# Reading a nanobody interface on a DUF4351 protein

The target is a DUF4351 domain-containing protein from Marinospirillum sp., possibly just one domain of it. The site is a helical surface where leucines and methionines lie among glycines and charged residues.

Target sequence: MAAVTHESVKKVRGYIRELSADEEARRLAFVRERALRDEASQLRYAREQGLKQGEVKGEAKLLSMQIKMKFGEVSQDVVERLNQASAEQLEDWGMKILTAGTLEDLLA

Starting nanobody, the binder: DVQLVESGGGLVQPGGSLRLSCAASESIAGFGLMAWYRQGPGEQRELVAVINVGGRTSYADSVKGRFTISRDNAKNMVYLLMSNLRPEDTAVYYCNRLFRGPWGQGTQVTVSS

Modelled complex:
């Protein structure tokens, strides 16, 4: 068993400190890499939500135009209701617009 | 951008049949509602038939019982089978997602004796 000398202790202490700095650098790189991935994921999510919102607003606008063509002018309350509708609700109304006899029947 | 190409139109006599086809450049499985529209001479484009992703359908009263919309999500195709055609069915027919543009060139259907 080799005796640990003062020089050996300094060498080992220096090596441990170097390993700790390398581990800290790797941890910082990991944290930075994770933050970049999280930001990219949030940007993709925000982009998807923005496209989804734009699609729903476009569907509401086109449905409003079809309603005006079929039933005439629509009140501001109806316009607001169309603009607040979910995509599922707009699709339900889309399935009904061909057969609805009145605006009240469509929106019921 | 999704491209939709309509085909299958033509000249047919009253009482005849045609099948229109709509080929999409991308998968239609995620589109939700697909529709056929038509536009007669000097008229506004009107909704004719609608089909959801699950295959449920709805039709304008003027074509109910005569027209059948269908979709094949695996082939990215939408169809309109038209039977017992009448002169008033004369129009350019367009396929699209319900309430969406842009529009293709359409396919002309002419019903004339």

Nothing here comes from the bench: structures and binding effects alike are computed. Nanobody numbering is sequential along the chain, and CDR1, CDR2 and CDR3 are its variable loops. Each mutant is built from and compared with the current lead, the best design so far, which at first is the starting nanobody.

## T57I

Q: Binder T57, in CDR2, only grazes target M95. How would T57I change the interaction?

A: It likely wouldn't change it. Isoleucine also just grazes M95, probably too peripheral for its greasiness to count. Binder R56 now packs on M95, but the lead stays.

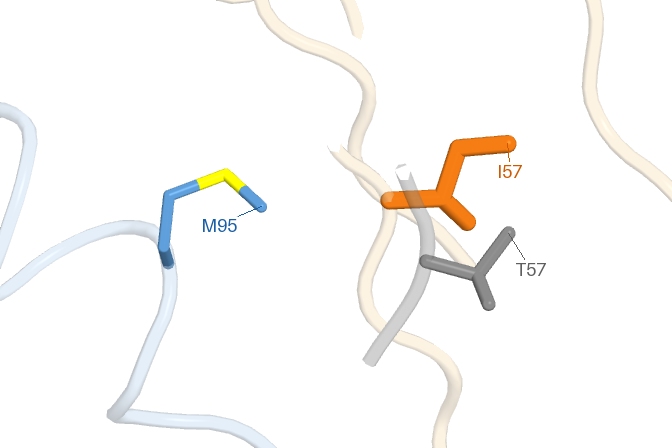
T57I beside target M95, with the old side chain gray, the new one orange and target residues blue. Each close-up shows one of several predicted models, with close polar atoms joined by dashes; the text counts only contacts that most of the models share.

## G32N, T57M and F99Y

Q: Binder G32, in CDR1, brushes target E91, and T57 brushes M95. In CDR3, F99 packs against target E59, L62, L63, Q66 and G94. Which way does binding move with G32N, T57M and F99Y?

A: No directional change is predicted. N32 packs against and hydrogen-bonds to target E91, M57 remains marginal, and Y99 loses Q66 and G94. Gains and losses may cancel.

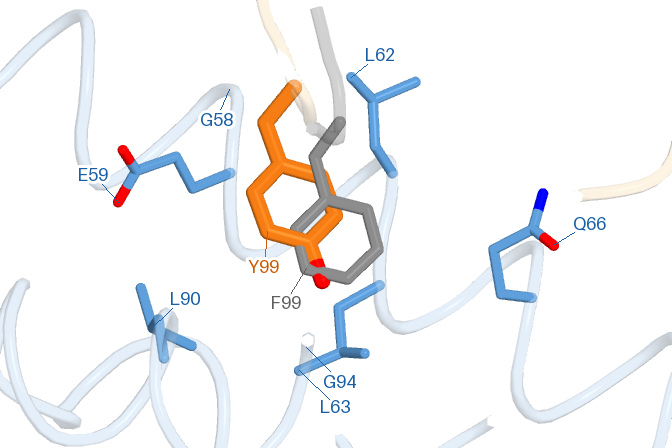
F99Y among target residues including E59, L62, L63 and Q66.

## L33I, R97Y and F99S

Q: Binder L33, in CDR1, rests on target E91 and M95. In CDR3, R97 skims target E55, while F99 covers L62 and its neighbors. Is L33I with R97Y and F99S an upgrade?

A: No, it's a predicted downgrade. No reliable pose emerges. Trading a hydrophobic ring for small, polar serine could be costly, but the three replacements cannot be separated.

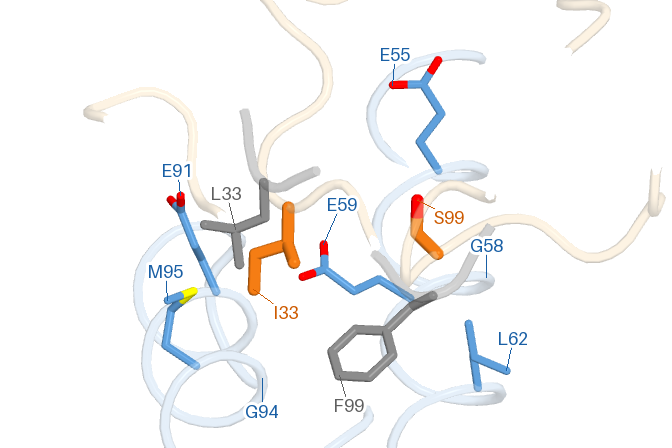
F99S and L33I near target L62, E91 and M95.

## L33F and S58H

Q: Binder L33 contacts target E91 and M95. S58, in CDR2, packs on M95 and hydrogen-bonds to its backbone. What is the expected effect of L33F with S58H?

A: They are expected to diminish binding. The placement becomes uncertain. Either ring might crowd target M95, and histidine may not reproduce serine's short-reach hydrogen bond.

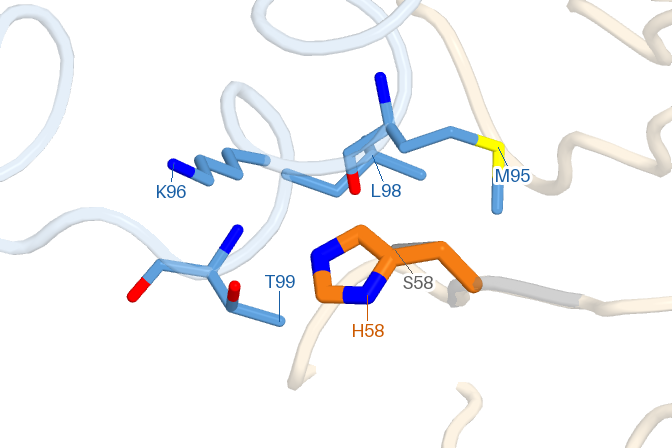
S58H laid onto the lead's pose, near target M95, L98 and T99.

## Y59L

Q: Binder Y59, in CDR2, lightly touches target L98 and T99. Is Y59L worth pursuing?

A: Not for binding, which is predicted to be unchanged. Leucine keeps only a faint contact with target L98, suggesting that the ring contributes little here.

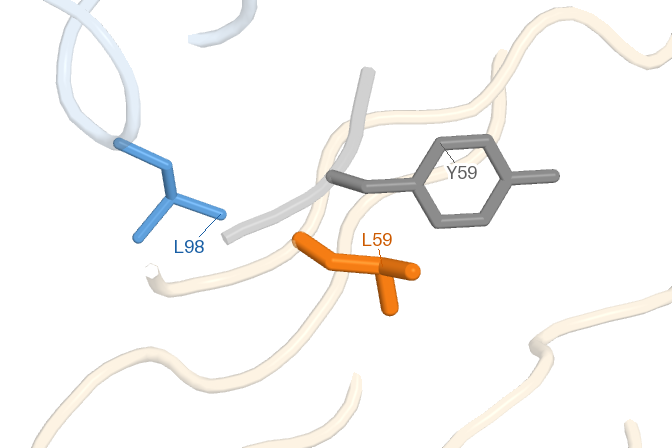
Y59L beside target L98.

## F99L and R100K

Q: Binder F99 lies across the target's L62 patch, and R100, also in CDR3, forms a salt bridge with target E55. How would F99L with R100K change the interaction?

A: It likely wouldn't change it. The pose is too uncertain to assign contacts, though these replacements do preserve hydrophobicity at 99 and positive charge at 100.

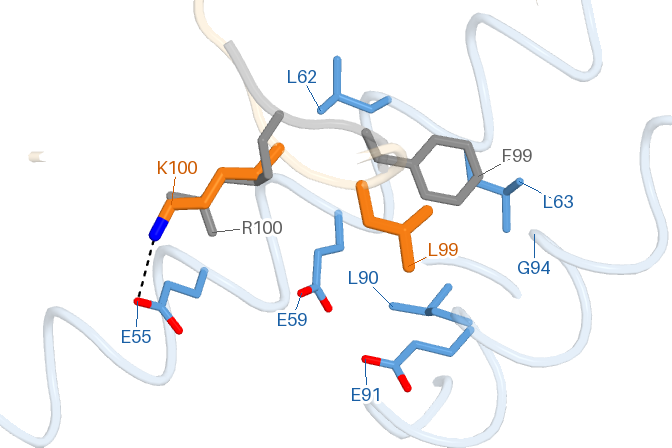
F99L and R100K near target E55, E59, L62 and L63.

## R56M

Q: Binder R56, in CDR2, barely reaches target M95. Which way does R56M move binding?

A: Neither way, by prediction. There is no dependable pose to inspect, but the charge at this fringe position seems dispensable.

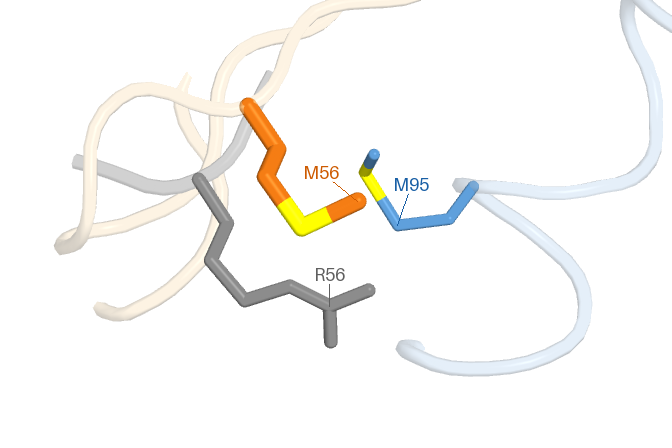
R56M beside target M95.

## V50W

Q: Binder V50, in CDR2, packs against target M95. Is V50W an upgrade?

A: No, the prediction is a downgrade. The mutant has no well-defined pose. Tryptophan is probably too bulky for a spot where valine already reaches the target.

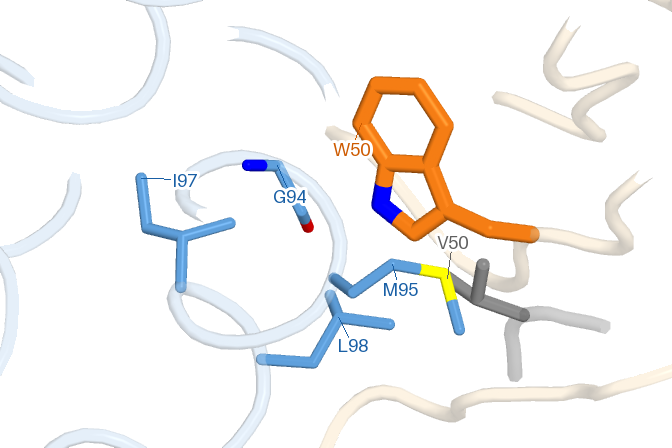
V50W near target G94, M95, I97 and L98.

## F99I

Q: Binder F99 touches target E59, L62, L63, Q66 and G94. What is the expected effect of F99I?

A: It is expected to enhance binding, and this mutant becomes the current lead. I99 packs only on target L62, and binder R100 loses its packing and salt bridge with target E55. These contacts don't explain the gain; perhaps the compact, branched side chain suits the loop's shape.

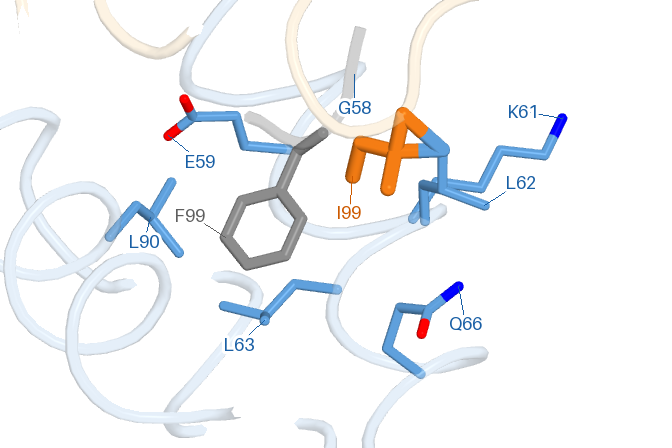
F99I among target residues including E59, L62, L63 and Q66.

## R100Y

Q: Binder R100 now only skims target G54, G58 and L62. Is R100Y worth pursuing?

A: No, on this lead it is predicted to bind worse. No trustworthy pose is found, so the cause is unclear. The loop may be unable to seat a ring here as it stands.

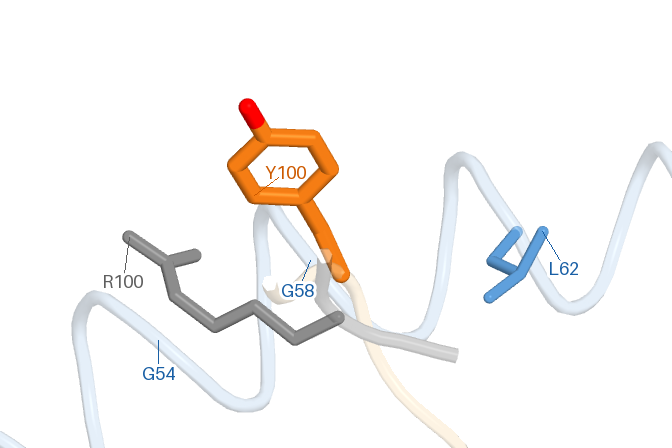
R100Y laid onto the lead's pose, near target G54, G58 and L62.

## I99L and R100L

Q: Binder I99 packs on target L62, while R100 brushes G54, G58 and L62. How would I99L with R100L change the interaction?

A: It would be predicted to weaken it. The pose is unresolved. Hydrophobicity alone seems insufficient, although either leucine could be responsible.

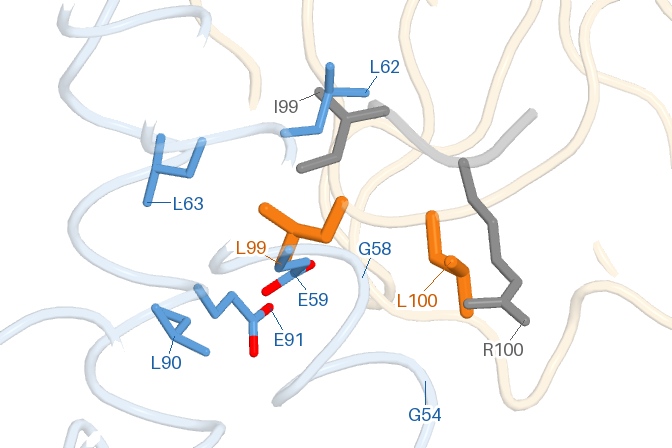
I99L and R100L laid onto the lead's pose, near target G58, E59 and L62.

## L98F and R100Y

Q: Binder L98, in CDR3, grazes target E59, L62 and G94, and R100 grazes G54, G58 and L62. Which way does binding move with L98F and R100Y?

A: Sharply upward in the prediction, making this the current lead. The pose shifts, and F98 packs against target L62, L63 and G94. Y100 lies on target G58, K61, L62 and M65, with a backbone-to-backbone hydrogen bond to G58. Binder framework residue Y37 also reaches target L62.

Glycines leave flat patches on a helix that can suit rings. Since R100Y alone fares worse, F98 probably enables the arrangement in which Y100 fits, though L98F is never tried alone.

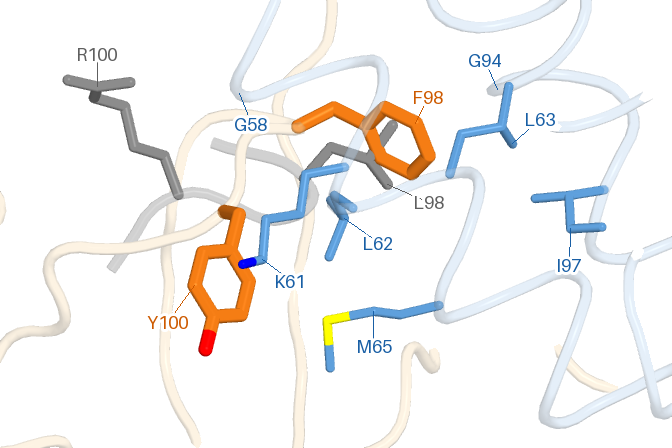
L98F and R100Y among target G58, K61, L62, L63, M65 and G94.

## I99W

Q: In the shifted pose, binder I99 sits against target G58 and E59. Is I99W an upgrade?

A: No, it's a large predicted downgrade. The nanobody no longer has a clear placement. Tryptophan's double ring may hold the loop away from the helix.

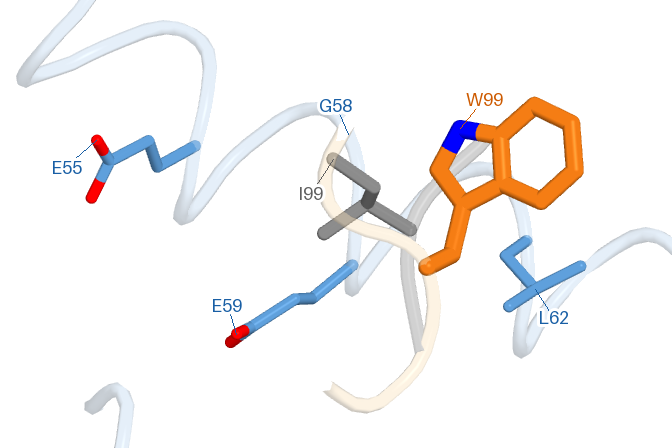
I99W near target E55, G58, E59 and L62.

## Y59F and R97K

Q: Binder Y59 brushes target L98 and T99, while R97 now packs against and forms a salt bridge with target E55. What is the expected effect of Y59F with R97K?

A: They are expected to diminish binding greatly. No reliable pose remains. Because Y59L is tolerated in the starting design, suspicion falls on R97K: lysine keeps the charge but lacks arginine's reach and flat hydrogen-bonding tip. Neither replacement is isolated, however.

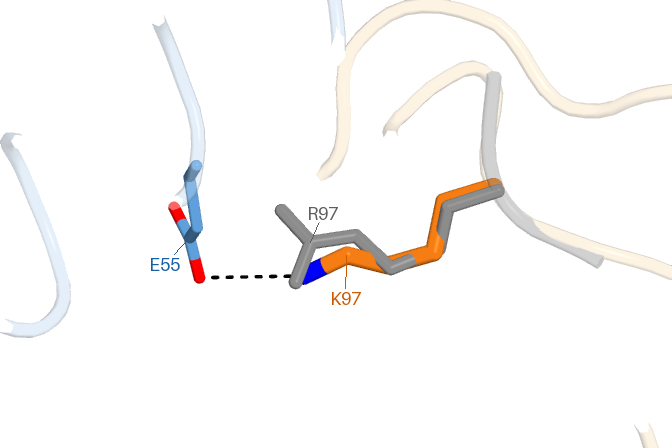
R97K beside target E55.

## F98W

Q: Binder F98 packs on target L62, L63 and G94. Is F98W worth pursuing?

A: No, it is predicted to bind far worse. W98 keeps those contacts and adds target E59 and Q66, so touching more is no guarantee. The larger ring may fit awkwardly or shield polar groups from water.

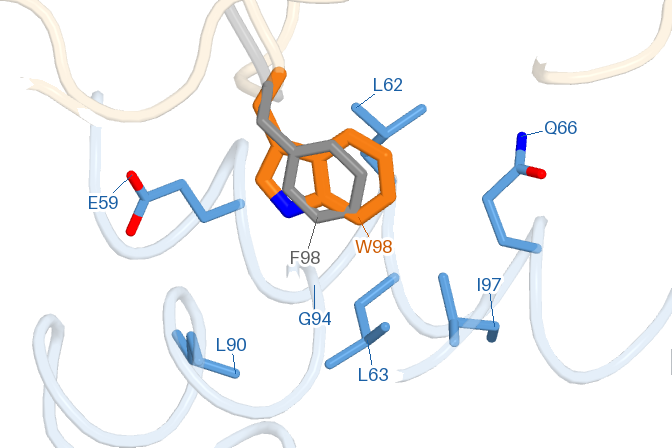
F98W among target E59, L62, L63, Q66 and G94.

## F31S and Y100H

Q: Binder F31, in CDR1, makes no steady target contact. Y100 hydrogen-bonds to the backbone of target G58 and packs on G58, K61, L62 and M65. How would F31S with Y100H change the interaction?

A: It likely wouldn't change it. S31 just reaches target E91. H100 loses the packing on G58 but keeps the hydrogen bond and the other contacts, suggesting that a smaller flat ring can serve.

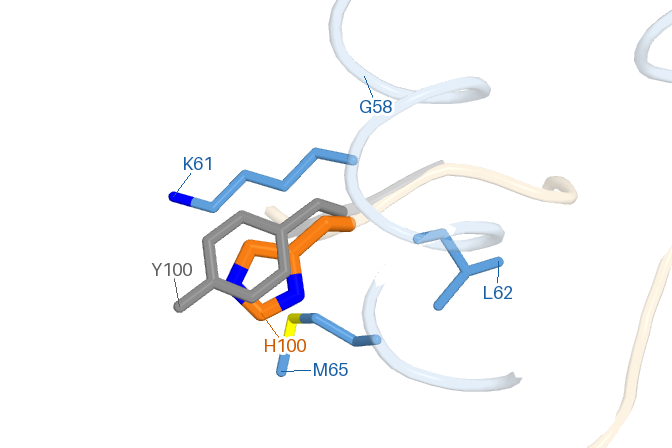
Y100H near target G58, K61, L62 and M65.

## L33I, N52W and Y100I

Q: Binder L33 packs on target E91, G94 and M95, N52 in CDR2 on M95, and Y100 on the helix from G58 to M65. Which way does binding move with L33I, N52W and Y100I?

A: Steeply downward, by prediction. With no dependable pose, the blame cannot be divided. Crowding at target M95 and losing the ring at binder position 100 are both plausible causes.

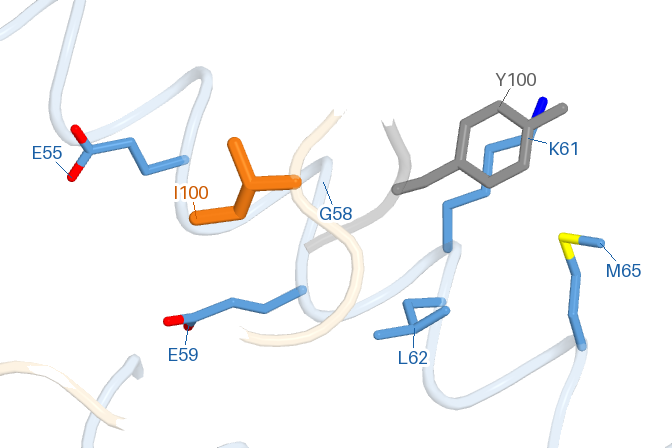
Y100I laid onto the lead's pose, near target G58, K61, L62 and M65.

## G32N, V50I and T57V

Q: Binder G32 grazes target E91, V50 now only grazes G94, M95 and L98, and T57 grazes M95. Is G32N with V50I and T57V an upgrade?

A: Yes, it's a predicted upgrade, and all three replacements enter the current lead. N32 hydrogen-bonds to target E91, I50 packs on M95, and V57 remains peripheral. Binder Q44 gains packing on target M69, while binder S58 loses its packing and hydrogen bond with M95.

Isoleucine may fill a small gap that tryptophan would overfill. Still, no single replacement earns the credit, and the N32 bond also appears in an earlier mutant with no net gain.

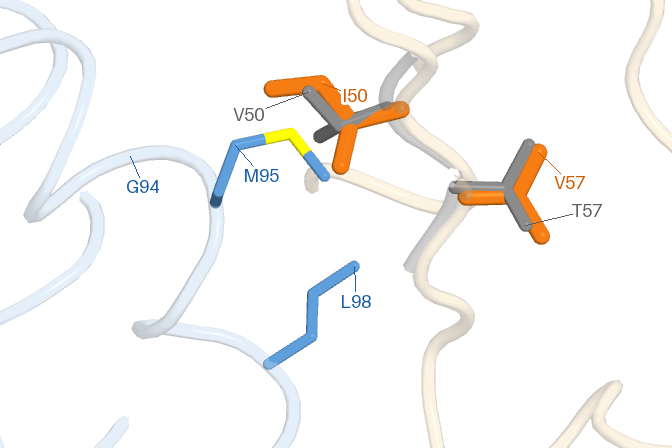
V50I and T57V near target G94, M95 and L98.

## V57D, F98V and I99K

Q: Binder V57 brushes target M95, F98 packs on L62, L63 and G94, and I99 rests on E55 and G58. What is the expected effect of V57D with F98V and I99K?

A: They are expected to diminish binding severely. D57 and K99 touch the same residues as their predecessors, but V98 only skims target E59 and L62. Binder Y37 and Y100 both lose their packing on target L62. Removing the ring probably undoes that cluster, though the new charges may contribute.

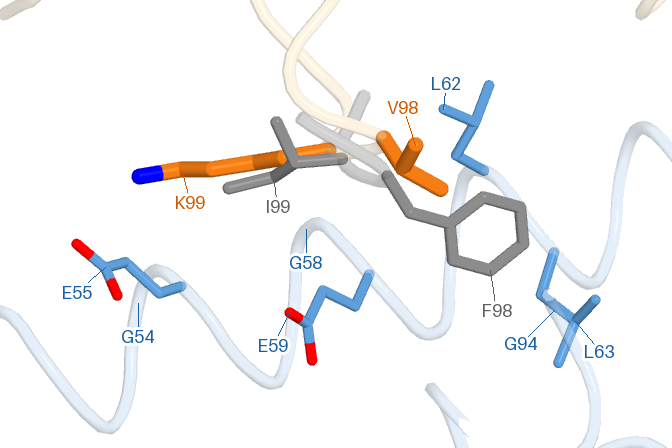
I99K and F98V near target E55, G58, L62, L63 and G94.

## What this target wants

The best design carries G32N, V50I, T57V, L98F, F99I and R100Y. It is predicted to bind far better than the starting nanobody, with a confidently modelled interface.

Final sequence: DVQLVESGGGLVQPGGSLRLSCAASESIAGFNLMAWYRQGPGEQRELVAIINVGGRVSYADSVKGRFTISRDNAKNMVYLLMSNLRPEDTAVYYCNRFIYGPWGQGTQVTVSS

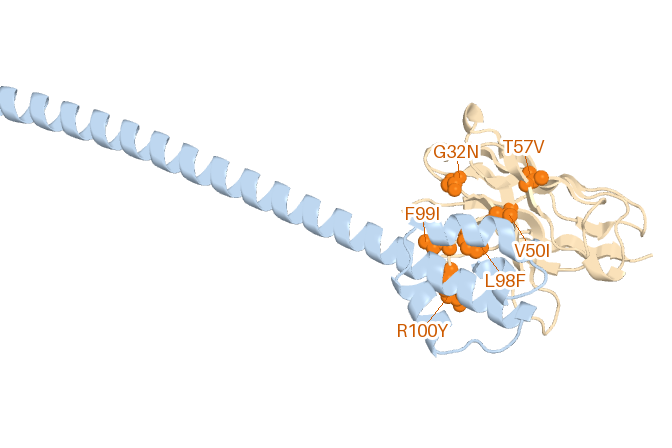
The final complex, with the target pale blue, the binder pale orange and side chains that differ from the start as orange spheres.

The predictions favor a hydrophobic cluster around target L62, built from binder F98, Y100 and Y37. Phenylalanine suits position 98, where tryptophan appears too large and leucine or valine too small. Position 99 favors compact isoleucine. Position 100 favors a flat ring, tyrosine or apparently histidine, when F98 is present, with its backbone bonded to target G58. Arginine at 97 is best kept for its salt bridge with target E55.

Around target M95, the predictions favor moderate aliphatic side chains, binder L33 and I50, with binder R56 packing alongside and N32 hydrogen-bonding to target E91. The framework helps too: the backbones of binder R45 and L47 hydrogen-bond to target Q66, L47 packs on target Q66 and L98, and Q44 meets target M69.

Binder positions 56, 57 and 59 look tolerant, at least in the starting design. The predictions disfavor tryptophan at 50, 98 or 99, and every combination that replaces L33 or R97. Above all, they favor a close fit between neighboring side chains over simply adding bulk or contacts.